# Nanobody design against an ABM domain-containing protein

Target, an ABM domain-containing protein: MPYIIATNTYPSHKQNEVIKKYLELIPKYPTDESTGEVVAQPVAFTNKGFKVLSIWEVKEGKFEEAFRRINTYFYEFKDIEGYEADIRVLSTFPEAISIAGIPSPE

Starting nanobody (numbered sequentially along the chain): QVQLQESGGGLVQAGGSLRLSCTYSGQTAFVDKLGWFRQAPGKERETVATISRYTDSTQYADAVKGRFTISRDNAKDTVYLEMNSLKPEDTAVYYCASRDYFAPRRYYDNWGQGTQVTVSS

Predicted complex (target, then binder):
Amino acid sequence: MPYIIATNTYPSHKQNEVIKKYLELIPKYPTDESTGEVVAQPVAFTNKGFKVLSIWEVKEGKFEEAFRRINTYFYEFKDIEGYEADIRVLSTFPEAISIAGIPSPE
Amino acid sequence: QVQLQESGGGLVQAGGSLRLSCTYSGQTAFVDKLGWFRQAPGKERETVATISRYTDSTQYADAVKGRFTISRDNAKDTVYLEMNSLKPEDTAVYYCASRDYFAPRRYYDNWGQGTQVTVSS
Repeated sequence: MPYIIATNTYPSHKQNEVIKKYLELIPKYPTDESTGEVVAQPVAFTNKGFKVLSIWEVKEGKFEEAFRRINTYFYEFKDIEGYEADIRVLSTFPEAISIAGIPSPE
Repeated sequence: QVQLQESGGGLVQAGGSLRLSCTYSGQTAFVDKLGWFRQAPGKERETVATISRYTDSTQYADAVKGRFTISRDNAKDTVYLEMNSLKPEDTAVYYCASRDYFAPRRYYDNWGQGTQVTVSS
């Protein structure tokens, strides 16, 4: 089953505005384990701003629902100047090997 | 940090009832889920019941379904465990714990000190 991965970036001086938005959204988008689970949400602190990598594992048969919910969630940040989100679907490493195959030792 | 304080433990006869309470305080803004866990001597800690802070979602271990009820009062930042039809097998230290929003699966960041529940036959 694939991952859904969001890469979010925003300037350092928007930190408080972004945190306030996260808090606002908790009751509106409460954790919903029916479609998948959070793997991790690491954060990079840089001179230019923050980069957050949000990683979800999706339950079998729940991809469309999970993807729509995650896109809807990140669209809530549209009015924060400098906030960007890039949402992608990635294969697991075993799935990638299954597709590509293991080369013969010759 | 989130601080959790359990109360309501004690000694009770088999078939009896107890109500545990847990208040949580401190940096609670991201708290998303609360739960009761227990650990009997020589055993691993196990989930008893969990409750969403914001929805009606609850979960129970099979061993306590129908006997235990988890509930919350968000105005008091308090979670409860009503324990009925208690059995000697329910004897354990009971812990309250909280999980923050976006925390990895089954990761509870903050734990109380625990309260002893002893069920005599």

All structures and effects described here are computed predictions, and none has been checked by experiment.

## Y101I

Y101I, in CDR3, weakens predicted binding. The starting nanobody's Tyr101 rests against target Ile26 and Pro30 and hydrogen-bonds to the backbone of target Tyr29. With isoleucine, no reliable binding mode emerges. Isoleucine is hydrophobic but has neither a ring nor a hydroxyl, so hydrophobicity alone seems insufficient here.

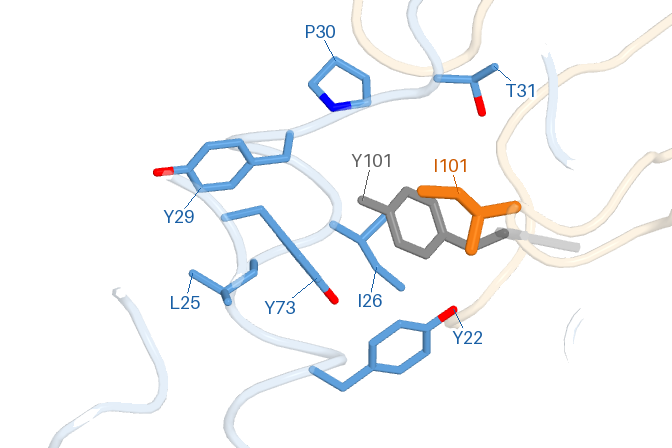
Y101I, with the old side chain in gray, the new one in orange, and target residues including Ile26, Tyr29 and Pro30 in blue. Throughout, dashed lines are the polar contacts of just the one model drawn; the text goes by what most predictions agree on, which may be fewer bonds.

## F30V/Y54R/Y101Q/F102Y

F30V/Y54R/Y101Q/F102Y is strongly disfavored by the calculation relative to the start. Binder Phe30 originally covers Ile19, Tyr22, Leu23 and Ile26 on a target helix. Binder Tyr54 meets target Ile26 and Pro27, and binder Phe102 meets target Gln41 and Tyr73. Changing these aromatic residues along with Tyr101 leaves the nanobody's placement uncertain, and no single substitution can be blamed.

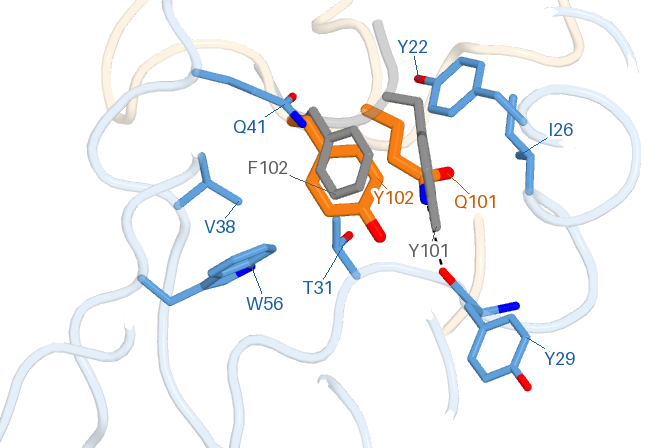
Y101Q and F102Y near target Ile26, Tyr29, Val38 and Gln41.

## T55M/R99N/Y101T/F102L

Predicted binding is also much weaker with T55M/R99N/Y101T/F102L. In the starting design, binder Thr55 touches target Pro30, and binder Arg99 forms a salt bridge with target Glu33. The variant has no dependable docked structure. Losing the positive charge and both CDR3 rings at once is a plausible cause.

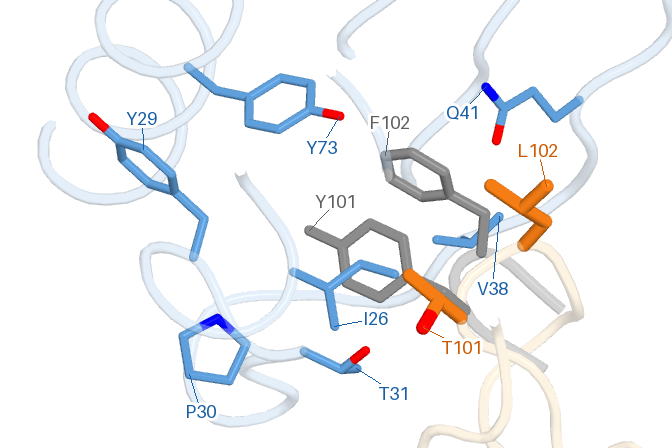
F102L and Y101T overlaid on the earlier design's pose, with target Ile26, Pro30, Gln41 and Tyr73.

## Y101D

Y101D is predicted to be highly deleterious, so the starting sequence remains the best design so far. The model cannot place this variant with confidence. Aspartate would put a short, charged side chain where the ring lies against target Ile26 and Pro30, and the cost of burying that charge may explain why it fares worse than isoleucine.

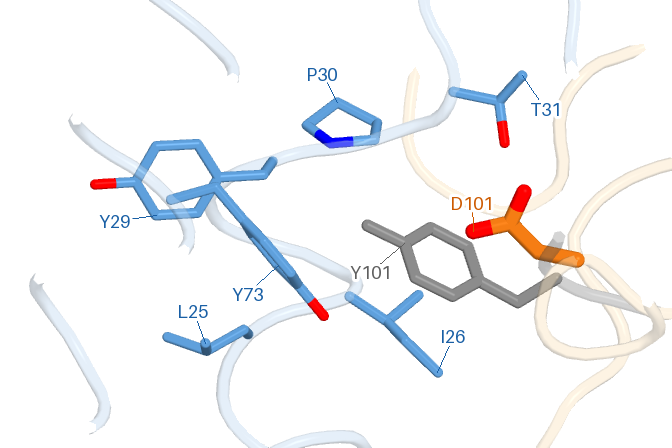
Y101D superimposed on the earlier design's pose, beside target Ile26, Tyr29 and Pro30.

## A29G

A29G, in CDR1, strengthens predicted binding and is carried forward. Alanine and glycine both only graze target Leu23 and Ile26, so the contacts do not explain the gain. Glycine allows more backbone conformations and might help the loop settle against the helix.

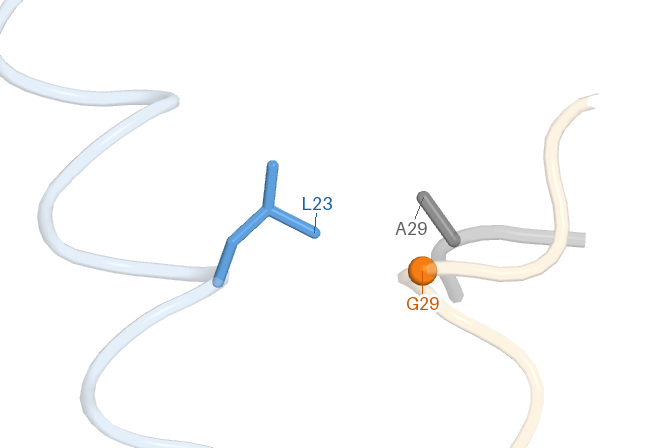
A29G next to target Leu23.

## T55S

T55S, in CDR2, is predicted to be neutral and is not kept. Serine sits against target Pro30 as threonine does, which suggests that the threonine methyl group matters little. A hydrogen bond appears between binder Gln59 and target Glu33, with no evident net benefit.

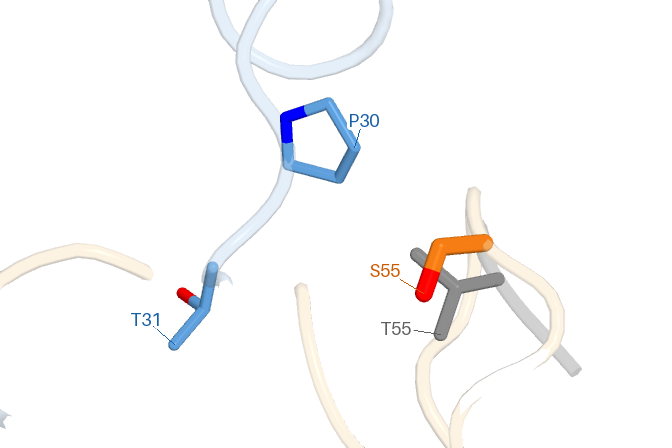
T55S beside target Pro30 and Thr31.

## K33R

The calculation favors K33R, in CDR1, and it joins A29G in the best design so far. Binder Lys33 forms a salt bridge with target Glu33, whereas the arginine hardly reaches it.

The new contacts arise in CDR3. Binder Phe102 meets target Trp56, binder Arg106 lies against target Glu33, and binder Arg105 shifts its packing from target Glu37 to Val39. The benefit may therefore be indirect, through a better fit of this loop.

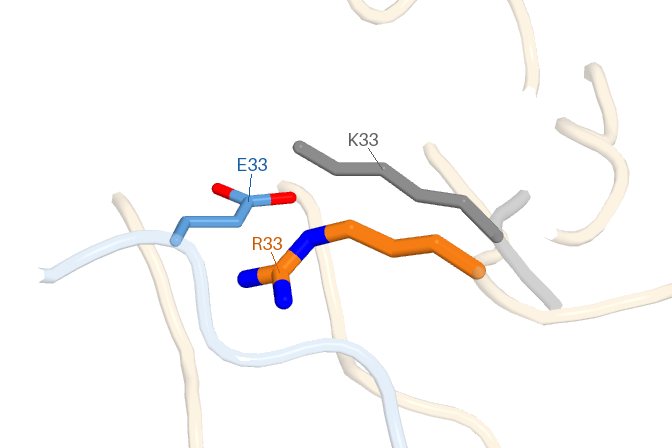
K33R with target Glu33.

## F30W/D100N/R106G/Y107E

F30W/D100N/R106G/Y107E is predicted to be beneficial, and the whole set is carried forward. In the preceding design, binder Phe30 contacts target Tyr22, Leu23 and Ile26. The larger Trp30 also reaches target Ile19, restoring a contact seen at the start.

Binder positions 100 and 107 make no persistent contact before or after. Gly106 gives up Arg106's packing against target Glu33 and Glu37, its salt bridge to Glu37 and its hydrogen bond to the target Gly36 backbone, but it also removes a positive charge near target Lys59. Broader helix coverage and reduced repulsion could both help, although neither is tested alone.

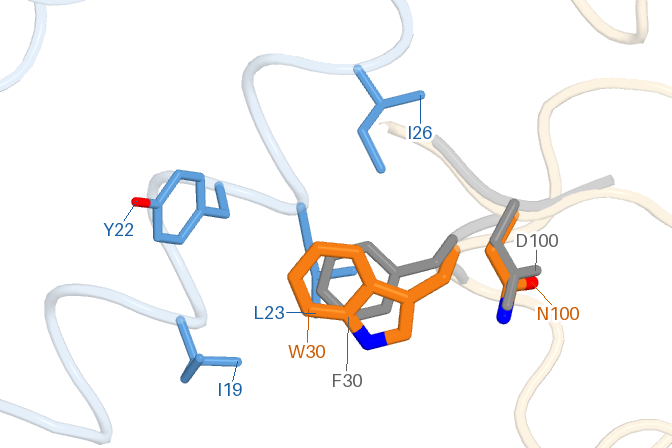
F30W and D100N, with target Ile19, Tyr22, Leu23 and Ile26.

## R99K

With R99K, predicted binding is weaker than for the best design so far. The salt bridge from binder Arg99 to target Glu33 fades to a marginal contact. Binder Phe102 also loses target Val38, while binder Tyr54 gains target Pro30. Lysine keeps the charge, but arginine's longer reach and broad guanidinium group probably hold the glutamate more reliably.

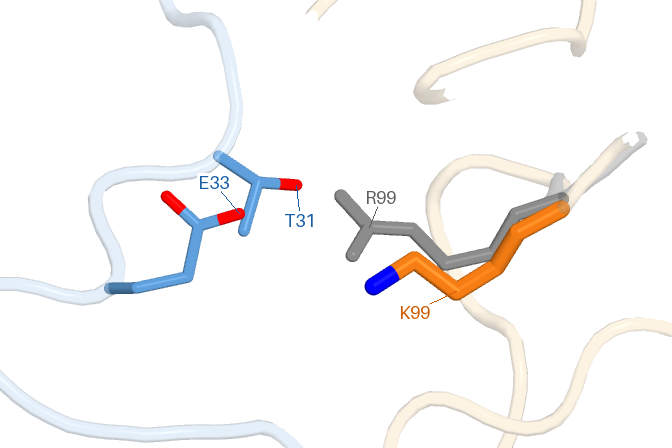
R99K near target Thr31 and Glu33.

## G29A/D32S/R33S/N100D

G29A/D32S/R33S/N100D is heavily disfavored by the calculation, and no convincing complex results. Of the binder residues replaced, only Asp32 has a firm contact, a hydrogen bond to target Thr31. Serine may fail to maintain it, but the variant also undoes the favorable Gly29 and Arg33 substitutions, so the cause is unresolved.

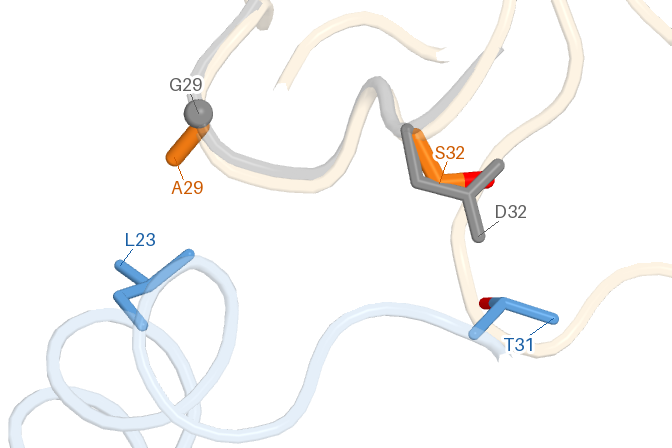
G29A and D32S mapped onto the earlier design's pose, with target Leu23 and Thr31.

## G29I/D32N/Y101I/P104V

Predicted binding drops sharply with G29I/D32N/Y101I/P104V, and the binding mode becomes uncertain. Y101I is already unfavorable alone in the starting design. Here the binder also gains bulk at position 29, loses the charge facing target Thr31, and gives up the rigid Pro104, which skims target Val38, Val39 and Ala40. Any of these could add to the damage.

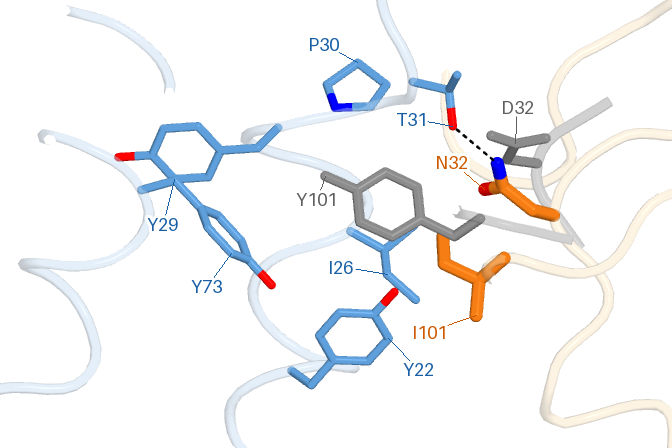
Y101I and D32N near target Ile26, Tyr29, Pro30 and Thr31.

## F102I

F102I makes predicted binding much weaker. In the best design so far, binder Phe102 nestles among target Tyr22, Val38, Gln41, Trp56 and Tyr73. Isoleucine retains Val38 and Gln41 but loses all the aromatic partners. This site between the target's helices and strands appears to need the reach and flat surface of a ring.

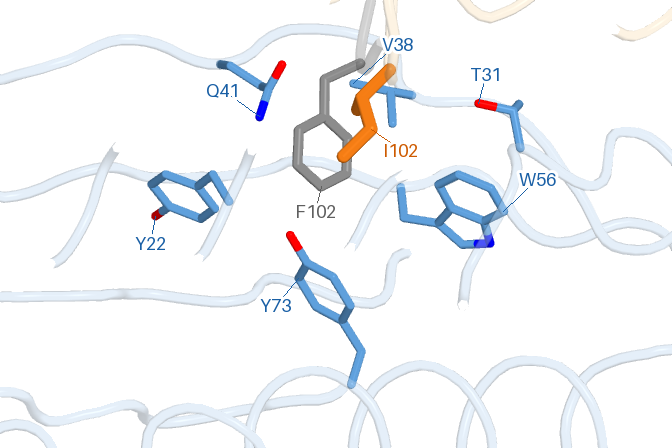
F102I among target Tyr22, Val38, Gln41, Trp56 and Tyr73.

## R105L

R105L is predicted to be strongly deleterious. Binder Arg105 lies against target Val39 and forms a backbone-to-backbone hydrogen bond with Val38 in the same strand. The leucine variant cannot be positioned reliably. Leucine could make the same backbone bond, so the side chain seems important, perhaps because its charge suits the acidic surface around target Glu37.

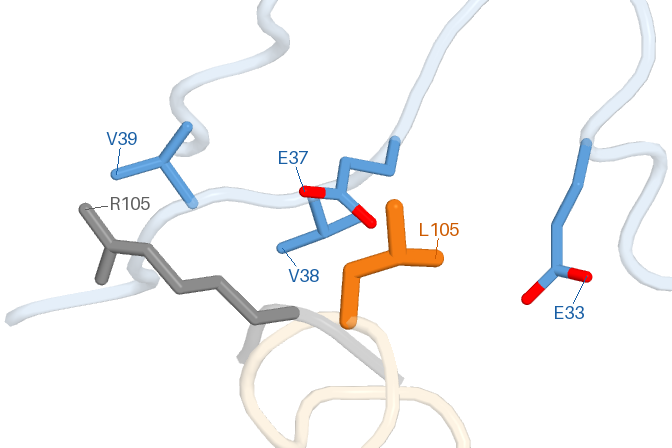
R105L overlaid on the earlier design's pose, beside target Glu37, Val38 and Val39.

## D32Y/F102V/A103F/R105H

The calculation strongly disfavors D32Y/F102V/A103F/R105H and finds no well-defined complex. The binder loses Phe102 and Arg105, each already sensitive to a single substitution. Large rings also replace Asp32, which bonds to target Thr31, and Ala103, which brushes target Val38. Lost contacts and crowding may both contribute.

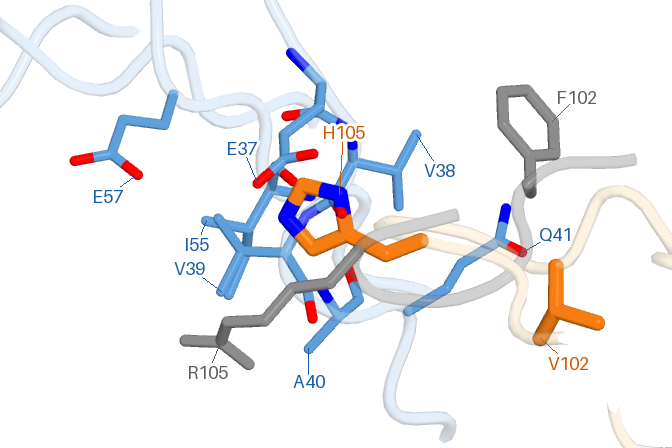
F102V and R105H placed on the earlier design's pose, along target Glu37, Val38, Val39 and Gln41.

## R99Y

R99Y leaves predicted binding far weaker, with no trustworthy bound arrangement. Tyrosine cannot replace the salt bridge from binder Arg99 to target Glu33. The loss is greater than with lysine, which suggests that positive charge matters here, although the ring may also fit poorly.

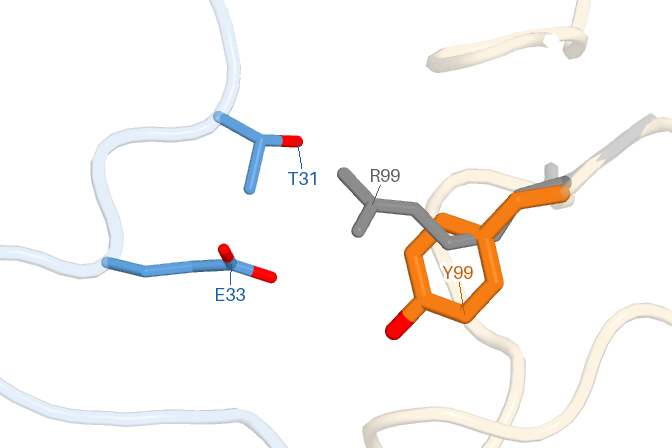
R99Y superimposed on the earlier design's pose, with target Thr31 and Glu33.

## G29E/R99K/F102Y/P104E

G29E/R99K/F102Y/P104E is disfavored by the calculation. Binder Glu29 now leans on target Leu23, and binder Glu104 contacts target Ala40 and hydrogen-bonds to the Gln41 backbone. Binder Lys99 keeps the salt bridge to target Glu33 this time. Elsewhere, binder Asp32 engages target Thr31 more extensively, and binder Tyr54 replaces Thr55 against target Pro30.

Binder Tyr102, however, trades all of the phenylalanine's packing for a backbone hydrogen bond to target Gln41. That loss may outweigh the added contacts, but F102Y is not tested alone.

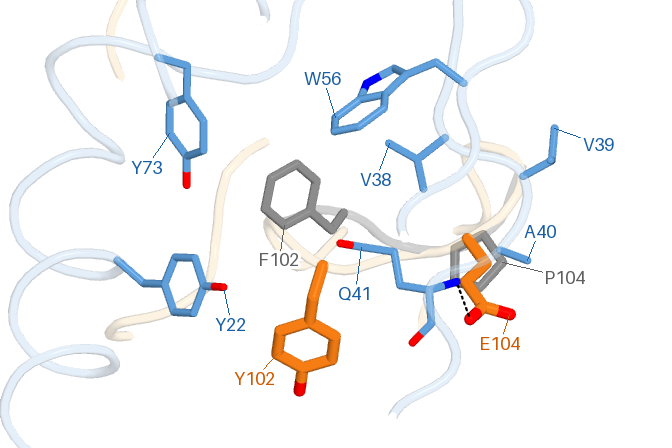
F102Y and P104E near target Val38, Ala40, Gln41 and Trp56.

## A103S

A103S leaves predicted binding essentially unchanged and is not adopted. Either side chain makes only glancing contact with target Val38, so a small polar group appears acceptable here. Neighboring binder Phe102 loses its own contact with Val38 at no clear cost.

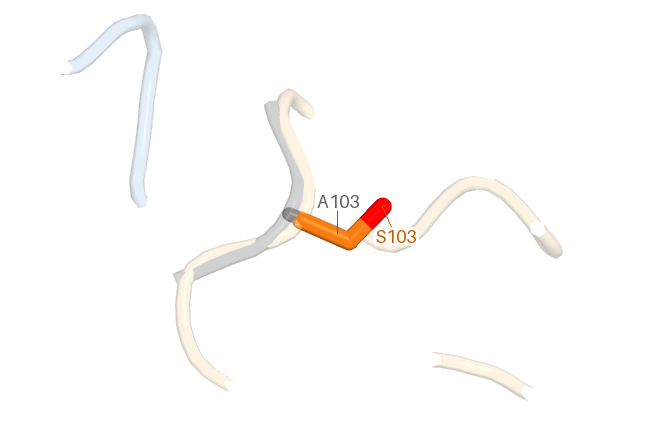
A103S, with no target residue close enough to be drawn.

## Y101Q

Y101Q is predicted to be deleterious. Glutamine preserves the contact with target Ile26 and the hydrogen bond to the target Tyr29 backbone. It loses target Pro30, which binder Tyr54 picks up, and binder Phe102 loses target Tyr22. The hydrogen bond alone seems insufficient, and the tyrosine ring may both cover the proline and help position its neighbor.

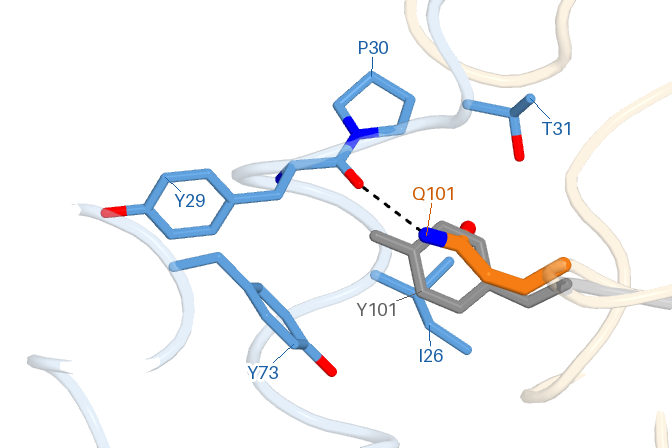
Y101Q beside target Ile26, Tyr29 and Pro30.

## Y54L

With Y54L, in CDR2, predicted binding is much weaker. Binder Tyr54 lies against target Ile26 and Pro27 at the end of the helix, whereas the leucine variant has no securely modelled position. Aromatic rings often stack well on proline, an interaction that leucine may be unable to replace.

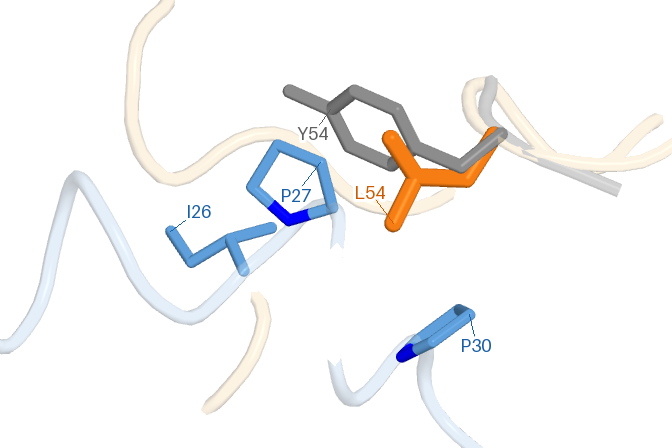
Y54L overlaid on the earlier design's pose, with target Ile26, Pro27 and Pro30.

## Final design: A29G/F30W/K33R/D100N/R106G/Y107E

The best design overall combines A29G, K33R and F30W/D100N/R106G/Y107E. Its predicted binding is much stronger than that of the starting nanobody, and its interface is modelled with moderate confidence.

Final sequence: QVQLQESGGGLVQAGGSLRLSCTYSGQTGWVDRLGWFRQAPGKERETVATISRYTDSTQYADAVKGRFTISRDNAKDTVYLEMNSLKPEDTAVYYCASRNYFAPRGEYDNWGQGTQVTVSS

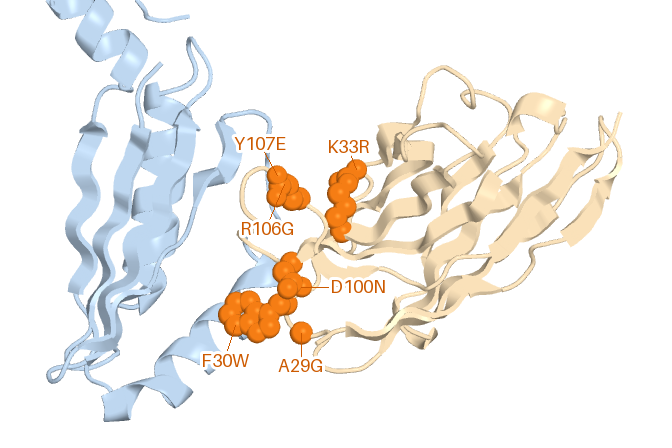
The final complex, with the target in pale blue, the binder in pale orange and the side chains that differ from the start as orange spheres.

## What this target wants from a binder

The predictions favor aromatic side chains on the target's nonpolar surfaces. Binder Trp30 spans the target helix from Ile19 to Ile26, and binder Tyr54 covers Ile26 and Pro27 at its end. Binder Tyr101 combines ring packing with a hydrogen bond to the target Tyr29 backbone, while binder Phe102 occupies the site lined by target Tyr22, Trp56 and Tyr73.

Around these rings, the calculation prefers arginine at binder position 99, paired with target Glu33, and at 105, alongside target Val38 and Val39. Binder Asp32 bonds to target Thr31, although its contribution is never isolated. Gly29 and Arg33 in the binder are favored despite little direct contact, and positions 55 and 103 tolerate serine.

The predictions argue against aliphatic replacements at binder positions 54, 101 and 102, against glutamine and especially aspartate at 101, and against replacing Arg99 or Arg105. Even the conservative R99K is disfavored, and added contacts elsewhere should not be expected to make up for lost aromatic packing.